The starting design is a 117-residue nanobody (VHH) against a CCZ1/INTU/HSP4 first Longin domain-containing protein from ants (Formicidae). All structures and outcomes here are computed predictions, untested by experiment. Numbering runs sequentially along each chain rather than by an antibody scheme.

Target sequence: MTSKFEISLEHFYIFNGTYAKKEGEAKKKILYYYPEKDLDVQIKNIGLSEAIIKFTESFNPGQPCDYCHTHKTRQIYYQPEPNFWMVMVCL

Starting design: QVQLVESGGGLVQPGGSLRLSCAASRSISSLIDIGWYRQAPGKERESVASHLLNRFIVYADSVKGRFTISRDNAKNTVYLQMNSLKPEDTAVYYCTTQELGRRRRSWGQGTQVTVSS

In silico complex, binder last:
Amino acid sequence: MTSKFEISLEHFYIFNGTYAKKEGEAKKKILYYYPEKDLDVQIKNIGLSEAIIKFTESFNPGQPCDYCHTHKTRQIYYQPEPNFWMVMVCL
Amino acid sequence: QVQLVESGGGLVQPGGSLRLSCAASRSISSLIDIGWYRQAPGKERESVASHLLNRFIVYADSVKGRFTISRDNAKNTVYLQMNSLKPEDTAVYYCTTQELGRRRRSWGQGTQVTVSS
């Protein structure tokens, strides 16, 4: 079924943390970011997602993060390949 | 680079309707997003309506229920049906996409929409 789904989206991004090999290279991690935002906002939000991924992994080694629910948002994590993350943050 | 050309803007009274079109220079079914942003005088550009991942539609809260995004993949064209227009909708409307791995979005030249008595 090719149905279109209307969603309440805060942001959606695709990143690979290994692309930032040195301090100050955080923008290299960003492969795609929706909606358009200042770079500092993009880096902050991706950094929060990275922290969640690392925290979740420390509690469940070998089980990738796939979902996080906060009081305001639902966050869906998908790792199609090693080190590549797609994160959709819905309201 | 994807080239985007908007059309359909104009002057309309409050409560009226307009339909915007955006013709793309290549297949829109392969783009991660394609949609509409707008910029009113003195304000920052804001997202209005977008197709995302060929599956999702996102609207700004201010246009929900009044605007409808649609597309015709065979014509590589995206549409914005704008109903119940308000003076607050006055802006230049841009068609836009960001391709995976590119740091900058592609933008059309924009089409003016003016809602005035």

The binder leans heavily on CDR2. Its Arg55 and Ile57 pair backbone to backbone with the target's N-terminal loop at Phe5 and Ile7, while its Leu52, Leu53, Phe56 and Val58 cover a nonpolar patch spanning that loop and nearby strands. CDR1 rests on target Tyr32, CDR3 reaches target Ile14, Leu31 and Tyr32, and the framework meets target Tyr34 and Glu36. Each design below mutates the reference, meaning the best binder so far, and is compared with it.

It seems from the prediction that the Ile32Gln variant binds far less strongly than the reference. In CDR1, Ile32 packs against the ring of target Tyr32; with glutamine there, the binder has no reliable placement. A flexible, polar amide is probably a poor substitute for branched hydrocarbon against this ring.

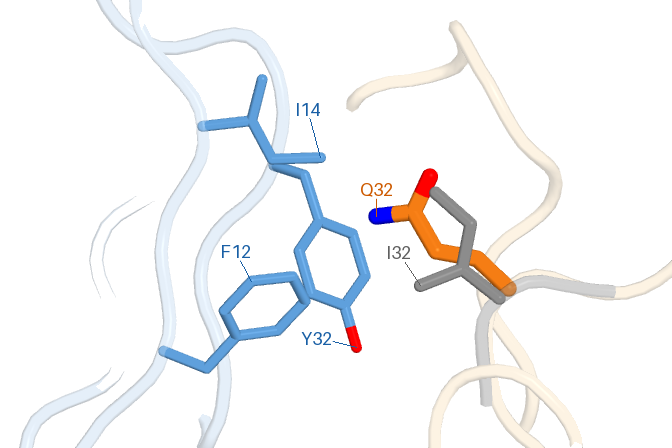
Ile32Gln laid onto the reference pose near target Phe12, Ile14 and Tyr32, with the old side chain gray, the new one orange and target residues blue. Only one of the repeated predictions is pictured each time, with dashes for its possible hydrogen bonds; the text follows the consensus of the predictions, so the two can differ.

The design carrying Ser50Ala and Phe56Asn is predicted to be a much weaker binder, with no settled pose. Both positions lie in CDR2, where Ser50 hydrogen-bonds to target Tyr34 and Phe56 covers target Phe5, Ile7 and Met88. One mutation removes a hydroxyl and the other a large nonpolar ring, so either could be responsible.

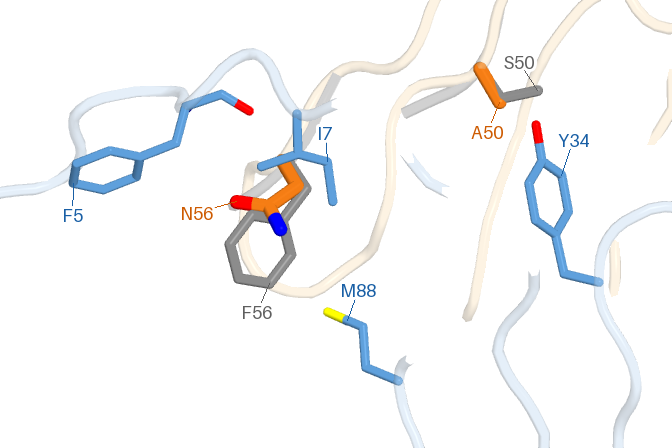
Ser50Ala and Phe56Asn overlaid on the reference pose, with target Phe5, Ile7, Tyr34 and Met88.

Bearing Leu53Val and Tyr59Val, the binder is expected to bind far less strongly. In the reference, Leu53 touches target Phe12, and Tyr59, at the end of CDR2, lies against target Glu6. Valine shortens both side chains and may reach neither partner, though the uncertain pose leaves this an inference.

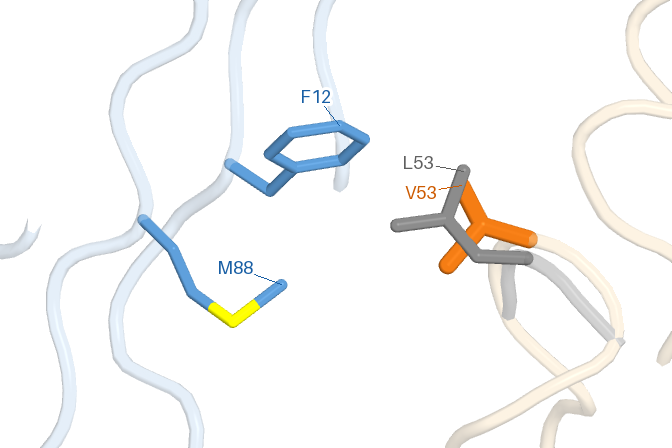
Leu53Val placed on the reference pose beside target Phe12 and Met88.

Leu100Asp against the reference gives a large predicted advantage to the reference. Leu100 in CDR3 sits on target Ile14 and Leu31, and the variant cannot be docked with confidence. Those hydrocarbon side chains offer a carboxylate nothing in return for shedding water, which likely explains the loss.

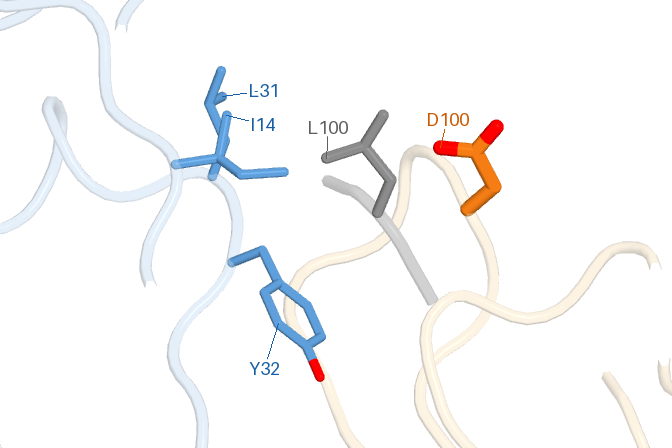
Leu100Asp superimposed on the reference pose, with target Ile14, Leu31 and Tyr32.

With Arg55Pro and Leu100His, the binder underperforms the reference by a wide computed margin, and its position becomes uncertain. Arg55 packs against target Phe5 and shares a backbone hydrogen bond with it. Proline lacks an amide hydrogen and restricts the backbone, which could upset that pairing, while histidine again brings polarity to position 100. Their effects cannot be separated.

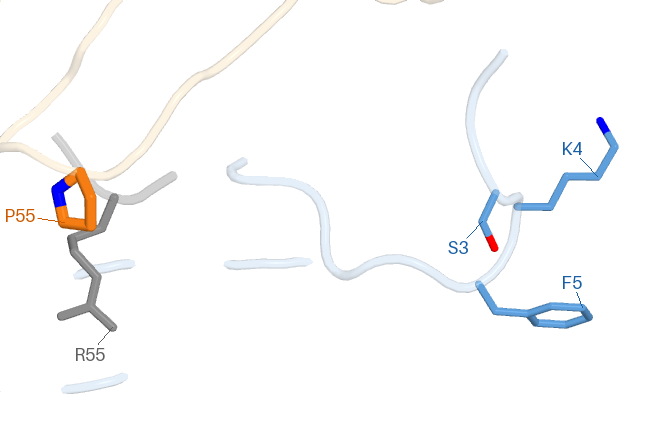
Arg55Pro with target Ser3, Lys4 and Phe5.

With Tyr59Asn, predicted binding holds about steady. The ring's packing against target Glu6 gives way to a hydrogen bond from the asparagine. Elsewhere, binder Asp33 gains contact with target Tyr34 as binder Leu52 loses it, and the salt bridge from binder Arg45 to target Glu6's distant counterpart, Glu36, disappears. Position 59 apparently does not need a ring, but the mutation is not kept.

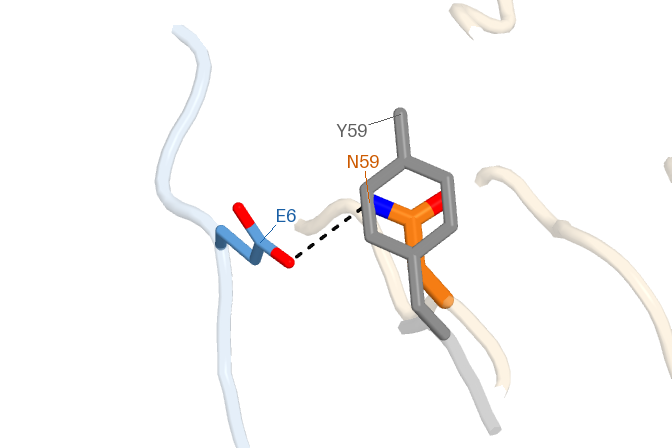
Tyr59Asn beside target Glu6.

The variant with His51Trp and Gly101Thr appears in the model to bind more strongly than the reference. His51 in CDR2 only grazes target Lys4, whereas the larger tryptophan packs against it. In CDR3, Thr101 has no lasting target contact and gives up the glycine's backbone hydrogen bond to target Leu31. Binder Gln98 now bonds to that residue's backbone, and binder Leu100 loses its contact with it. Neither mutation can be credited alone, and both pass into the new reference.

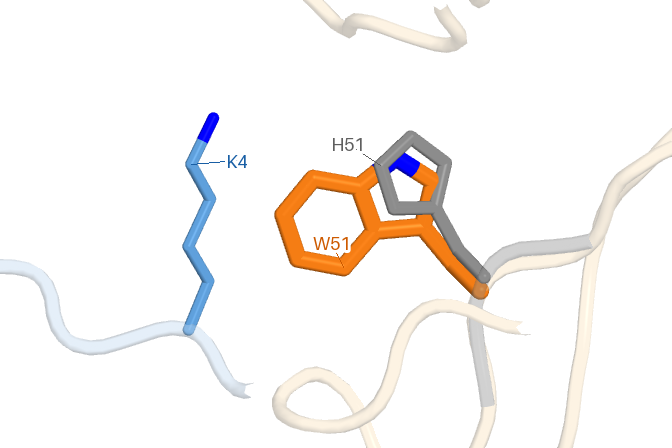
His51Trp beside target Lys4.

The Phe56Ile variant is a weaker binder than this reference in the prediction. Isoleucine still touches target Ile7 and Met88 but misses target Phe5, and binder Val58 loses contact with target Ile7. A smaller nonpolar residue preserves the pose, yet the ring's breadth seems necessary to cover the whole patch.

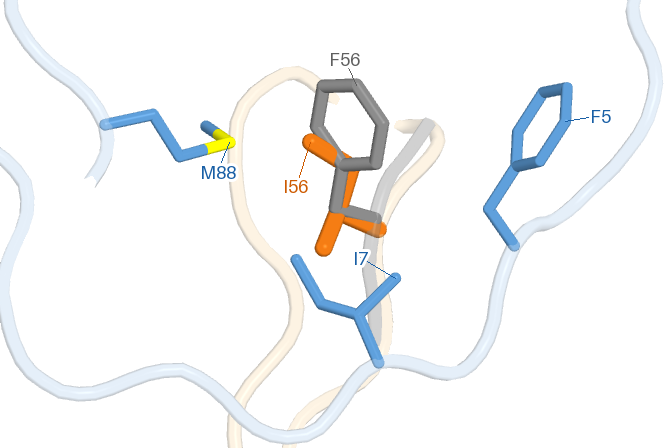
Phe56Ile among target Phe5, Ile7 and Met88.

Carrying Leu53Arg and Arg105Tyr, the binder is modelled as binding much less strongly, without a dependable pose. Arginine puts a charge where Leu53 meets target Phe12, while Arg105 in CDR3 merely brushes target Tyr32 in the reference. The charge is the likelier culprit, although the pair cannot establish that.

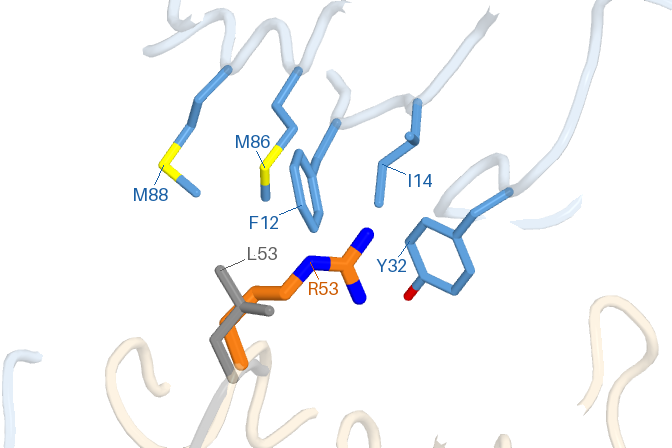
Leu53Arg laid onto the reference pose, with target Phe12, Ile14, Tyr32, Met86 and Met88.

Comparing Phe56Ile plus Tyr59Glu with the reference, the computed advantage goes heavily to the reference. Phe56Ile alone costs less and keeps a defined pose, which this design lacks, so the glutamate appears to add to the damage. It replaces a ring lying against target Glu6, and repulsion between the two acids is a plausible reason.

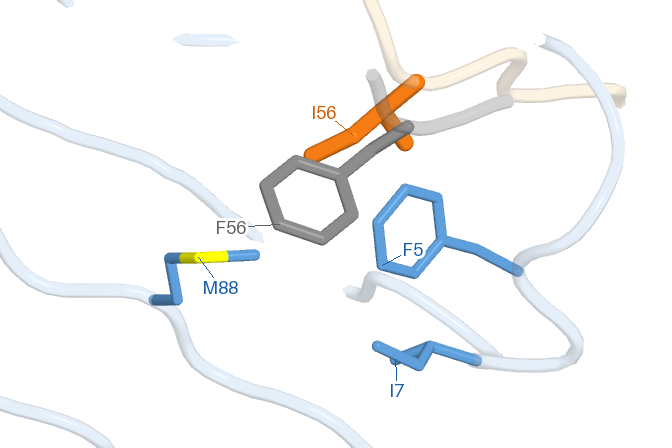
Phe56Ile with target Phe5, Ile7 and Met88.

Assessed alone, Leu53Ser falls far short of the reference in predicted binding. Serine is too small and polar to reproduce leucine's packing on target Phe12, and no convincing complex emerges. This isolates position 53 and suggests that nonpolar bulk there helps anchor the binder.

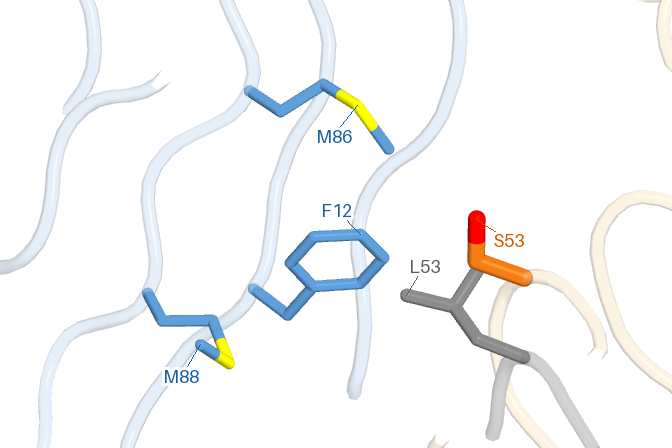
Leu53Ser near target Phe12, Met86 and Met88.

With Leu52Met and Val58Gln, predicted binding deteriorates sharply and the pose is unresolved. In the reference, Leu52 rests on target Tyr34 and Val58 on target Ile7 and Leu9. Methionine stays nonpolar but changes shape, while glutamine brings an amide onto hydrocarbon. The latter looks harsher, though neither is tested alone.

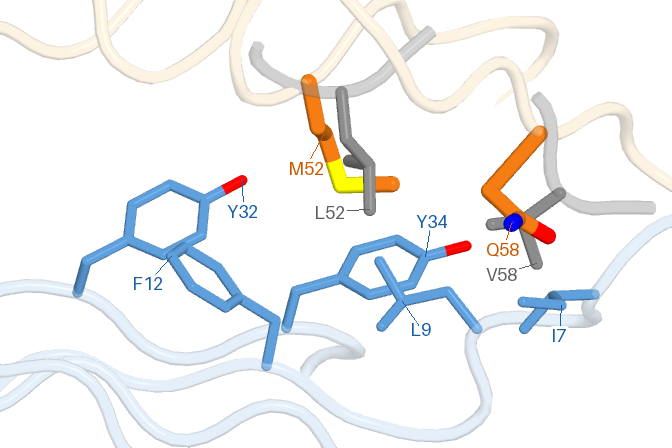
Leu52Met and Val58Gln with target Ile7, Leu9, Phe12, Tyr32 and Tyr34.

The model suggests that the Phe56Arg variant binds far less strongly than the reference. Arginine is long enough to replace the ring, but it carries a charge into the cluster of target Phe5, Ile7 and Met88, and the binder finds no clear seat. Taken with the milder isoleucine result, this implies that the site needs both size and nonpolar character.

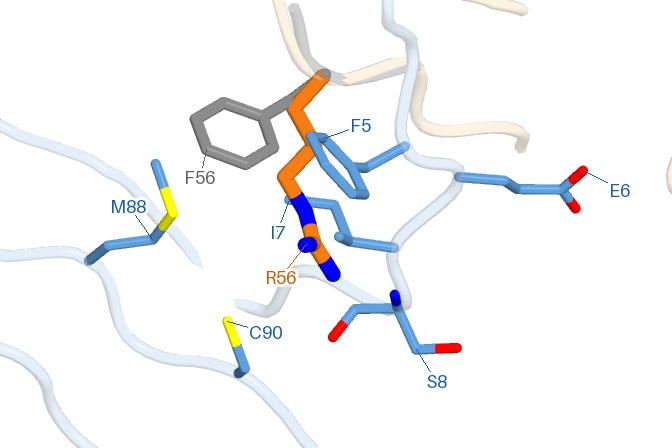
Phe56Arg overlaid on the reference pose, with target Phe5, Glu6, Ile7, Ser8, Met88 and Cys90.

The design with Asp33Gly and Leu52Ile is computed to be a much weaker binder, and its placement is unreliable. Glycine removes the CDR1 side chain that hydrogen-bonds to and packs against target Tyr32. Isoleucine moves the branch point of the residue touching target Tyr34. Either change could loosen the hold on these tyrosines.

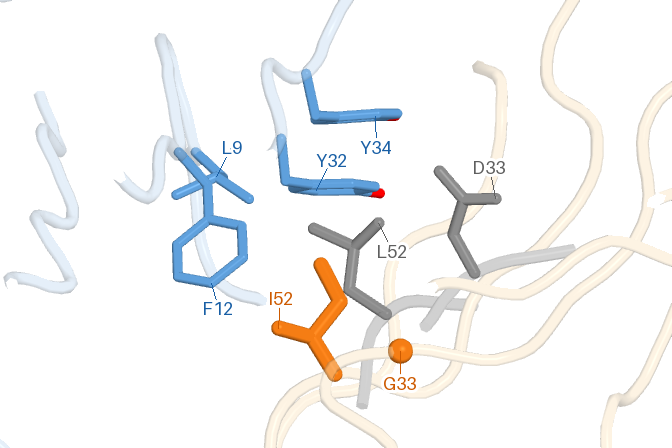
Asp33Gly and Leu52Ile with target Leu9, Phe12, Tyr32 and Tyr34.

Bearing Ile57Asn, the binder is predicted to bind less strongly. The backbone hydrogen bonds to target Phe5 and Ile7 survive, but the side chain's packing on target Lys4 is lost, and binder Leu52 trades target Tyr34 for Phe12. Even at a position that pairs through its backbone, the side chain seems to matter, perhaps by covering the lysine's hydrocarbon stem.

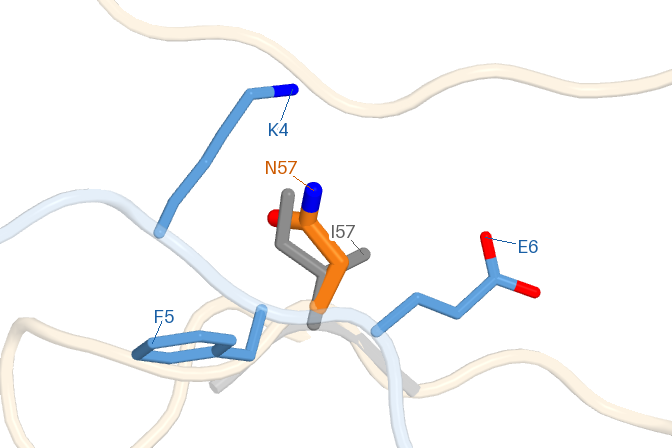
Ile57Asn alongside target Lys4, Phe5 and Glu6.

Between Ile32Thr and the reference, the predicted advantage lies with the reference. Threonine still packs on target Tyr32, and binder Leu52 even gains contact with target Phe12, so the contacts do not explain the decline. Since glutamine also fares worse here, the position probably prefers a fully nonpolar side chain, with threonine's similar branching softening the loss.

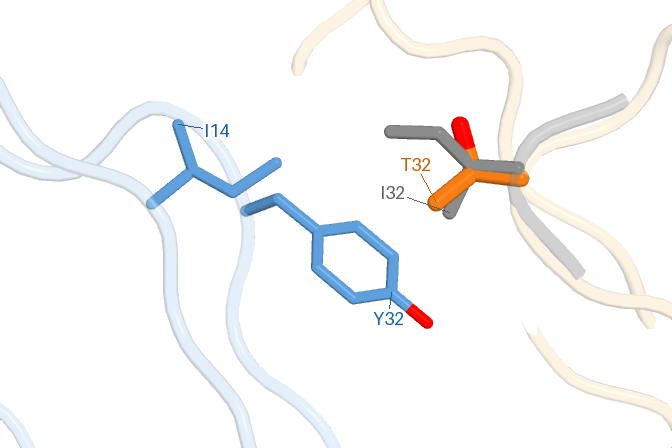
Ile32Thr near target Ile14 and Tyr32.

With Trp51Asp, the binder outperforms the reference in the prediction. Tryptophan's packing against target Lys4 becomes a salt bridge. Binder Ile32 also gains packing on target Ile14, binder Ser47 on target Tyr34, and binder Leu53 on target Met86. Pairing the lysine's charge seems more useful than covering it, perhaps especially because binder Arg71 holds another positive charge nearby. This design becomes the reference, with Thr101 retained.

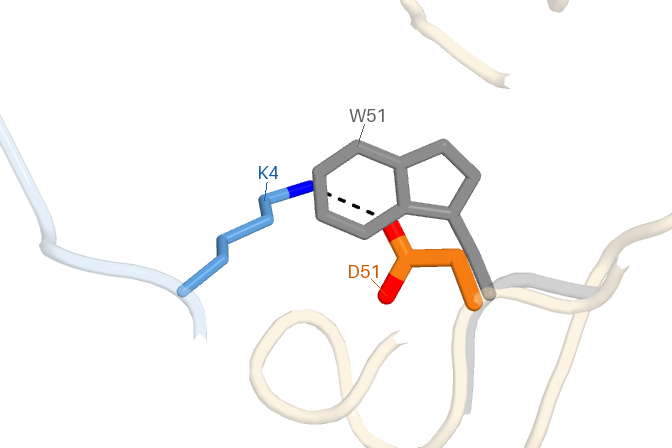
Trp51Asp beside target Lys4.

With Asp33Asn and Leu53Lys, expected binding drops far below the new reference, and no firm pose remains. Asparagine removes the charge from the residue that hydrogen-bonds to target Tyr32, and lysine adds one where leucine packs on target Phe12 and Met86. The result fits the other substitutions at position 53 but says little about Asp33 alone.

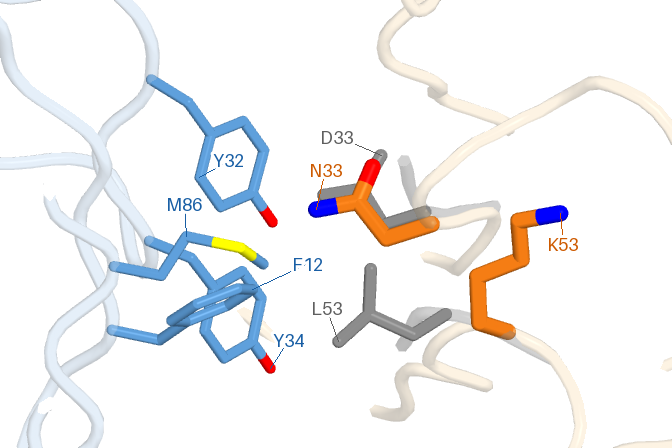
Asp33Asn and Leu53Lys placed on the reference pose, with target Phe12, Tyr32, Tyr34 and Met86.

It seems from the model that the variant with Leu53Pro and Phe56Asp binds far less strongly, with no well-defined complex. Proline may distort CDR2 while withdrawing the leucine from target Phe12 and Met86, and aspartate sets a charge against target Phe5, Ile7 and Met88. Both positions are sensitive individually, so either mutation might suffice.

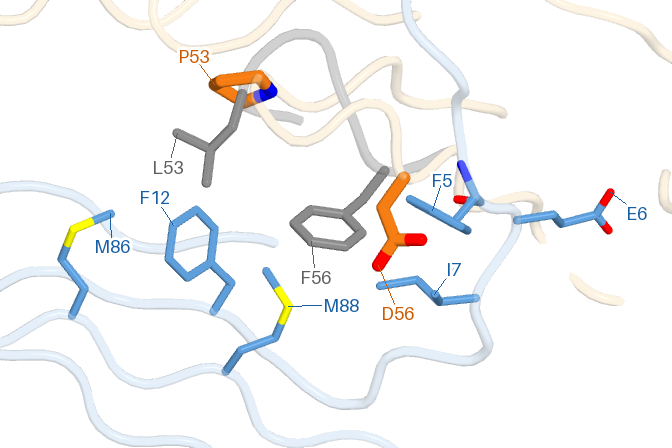
Leu53Pro and Phe56Asp laid onto the reference pose, with target Phe5, Glu6, Ile7, Phe12, Met86 and Met88.

The best design overall differs from the start by His51Asp and Gly101Thr. It has a confidently modelled interface and is predicted to bind far better than the starting design.

Final design: QVQLVESGGGLVQPGGSLRLSCAASRSISSLIDIGWYRQAPGKERESVASDLLNRFIVYADSVKGRFTISRDNAKNTVYLQMNSLKPEDTAVYYCTTQELTRRRRSWGQGTQVTVSS

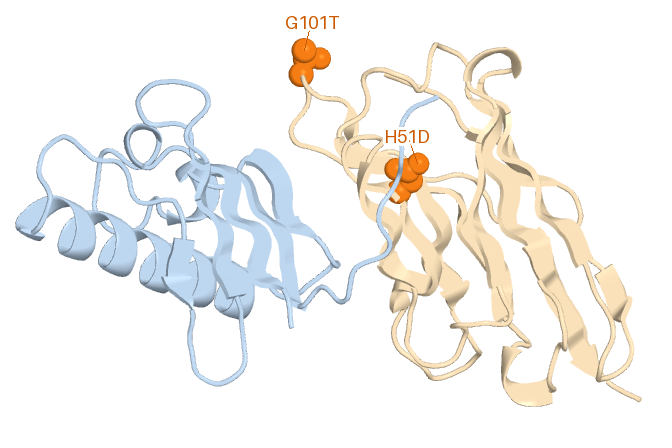
The whole final complex, with the target pale blue, the binder pale orange and the side chains that differ from the start as orange spheres.

Against this target, the predictions favor a CDR2 that pairs its backbone with target Phe5 and Ile7 and fills the adjoining patch with nonpolar side chains. The binder's clearest needs are a broad aromatic at 56 for target Phe5, Ile7 and Met88, leucine at 53 for target Phe12 and Met86, isoleucine at 57 along target Lys4, and isoleucine at 32 for target Ile14 and Tyr32. They also favor aspartate at 51, facing target Lys4.

Binder Asp33, Ser50, Leu52, Arg55 and Val58 are sensible to keep, although each is changed only alongside another mutation. Thr101 is carried without evidence of its own benefit. Position 59 accepts tyrosine or asparagine beside target Glu6, but an acid there appears unfavorable. Above all, the predictions argue against shrinking binder positions 32, 53, 56 and 57 or making them polar or charged, and against an acid at 100, which faces target Ile14 and Leu31 in the starting pose.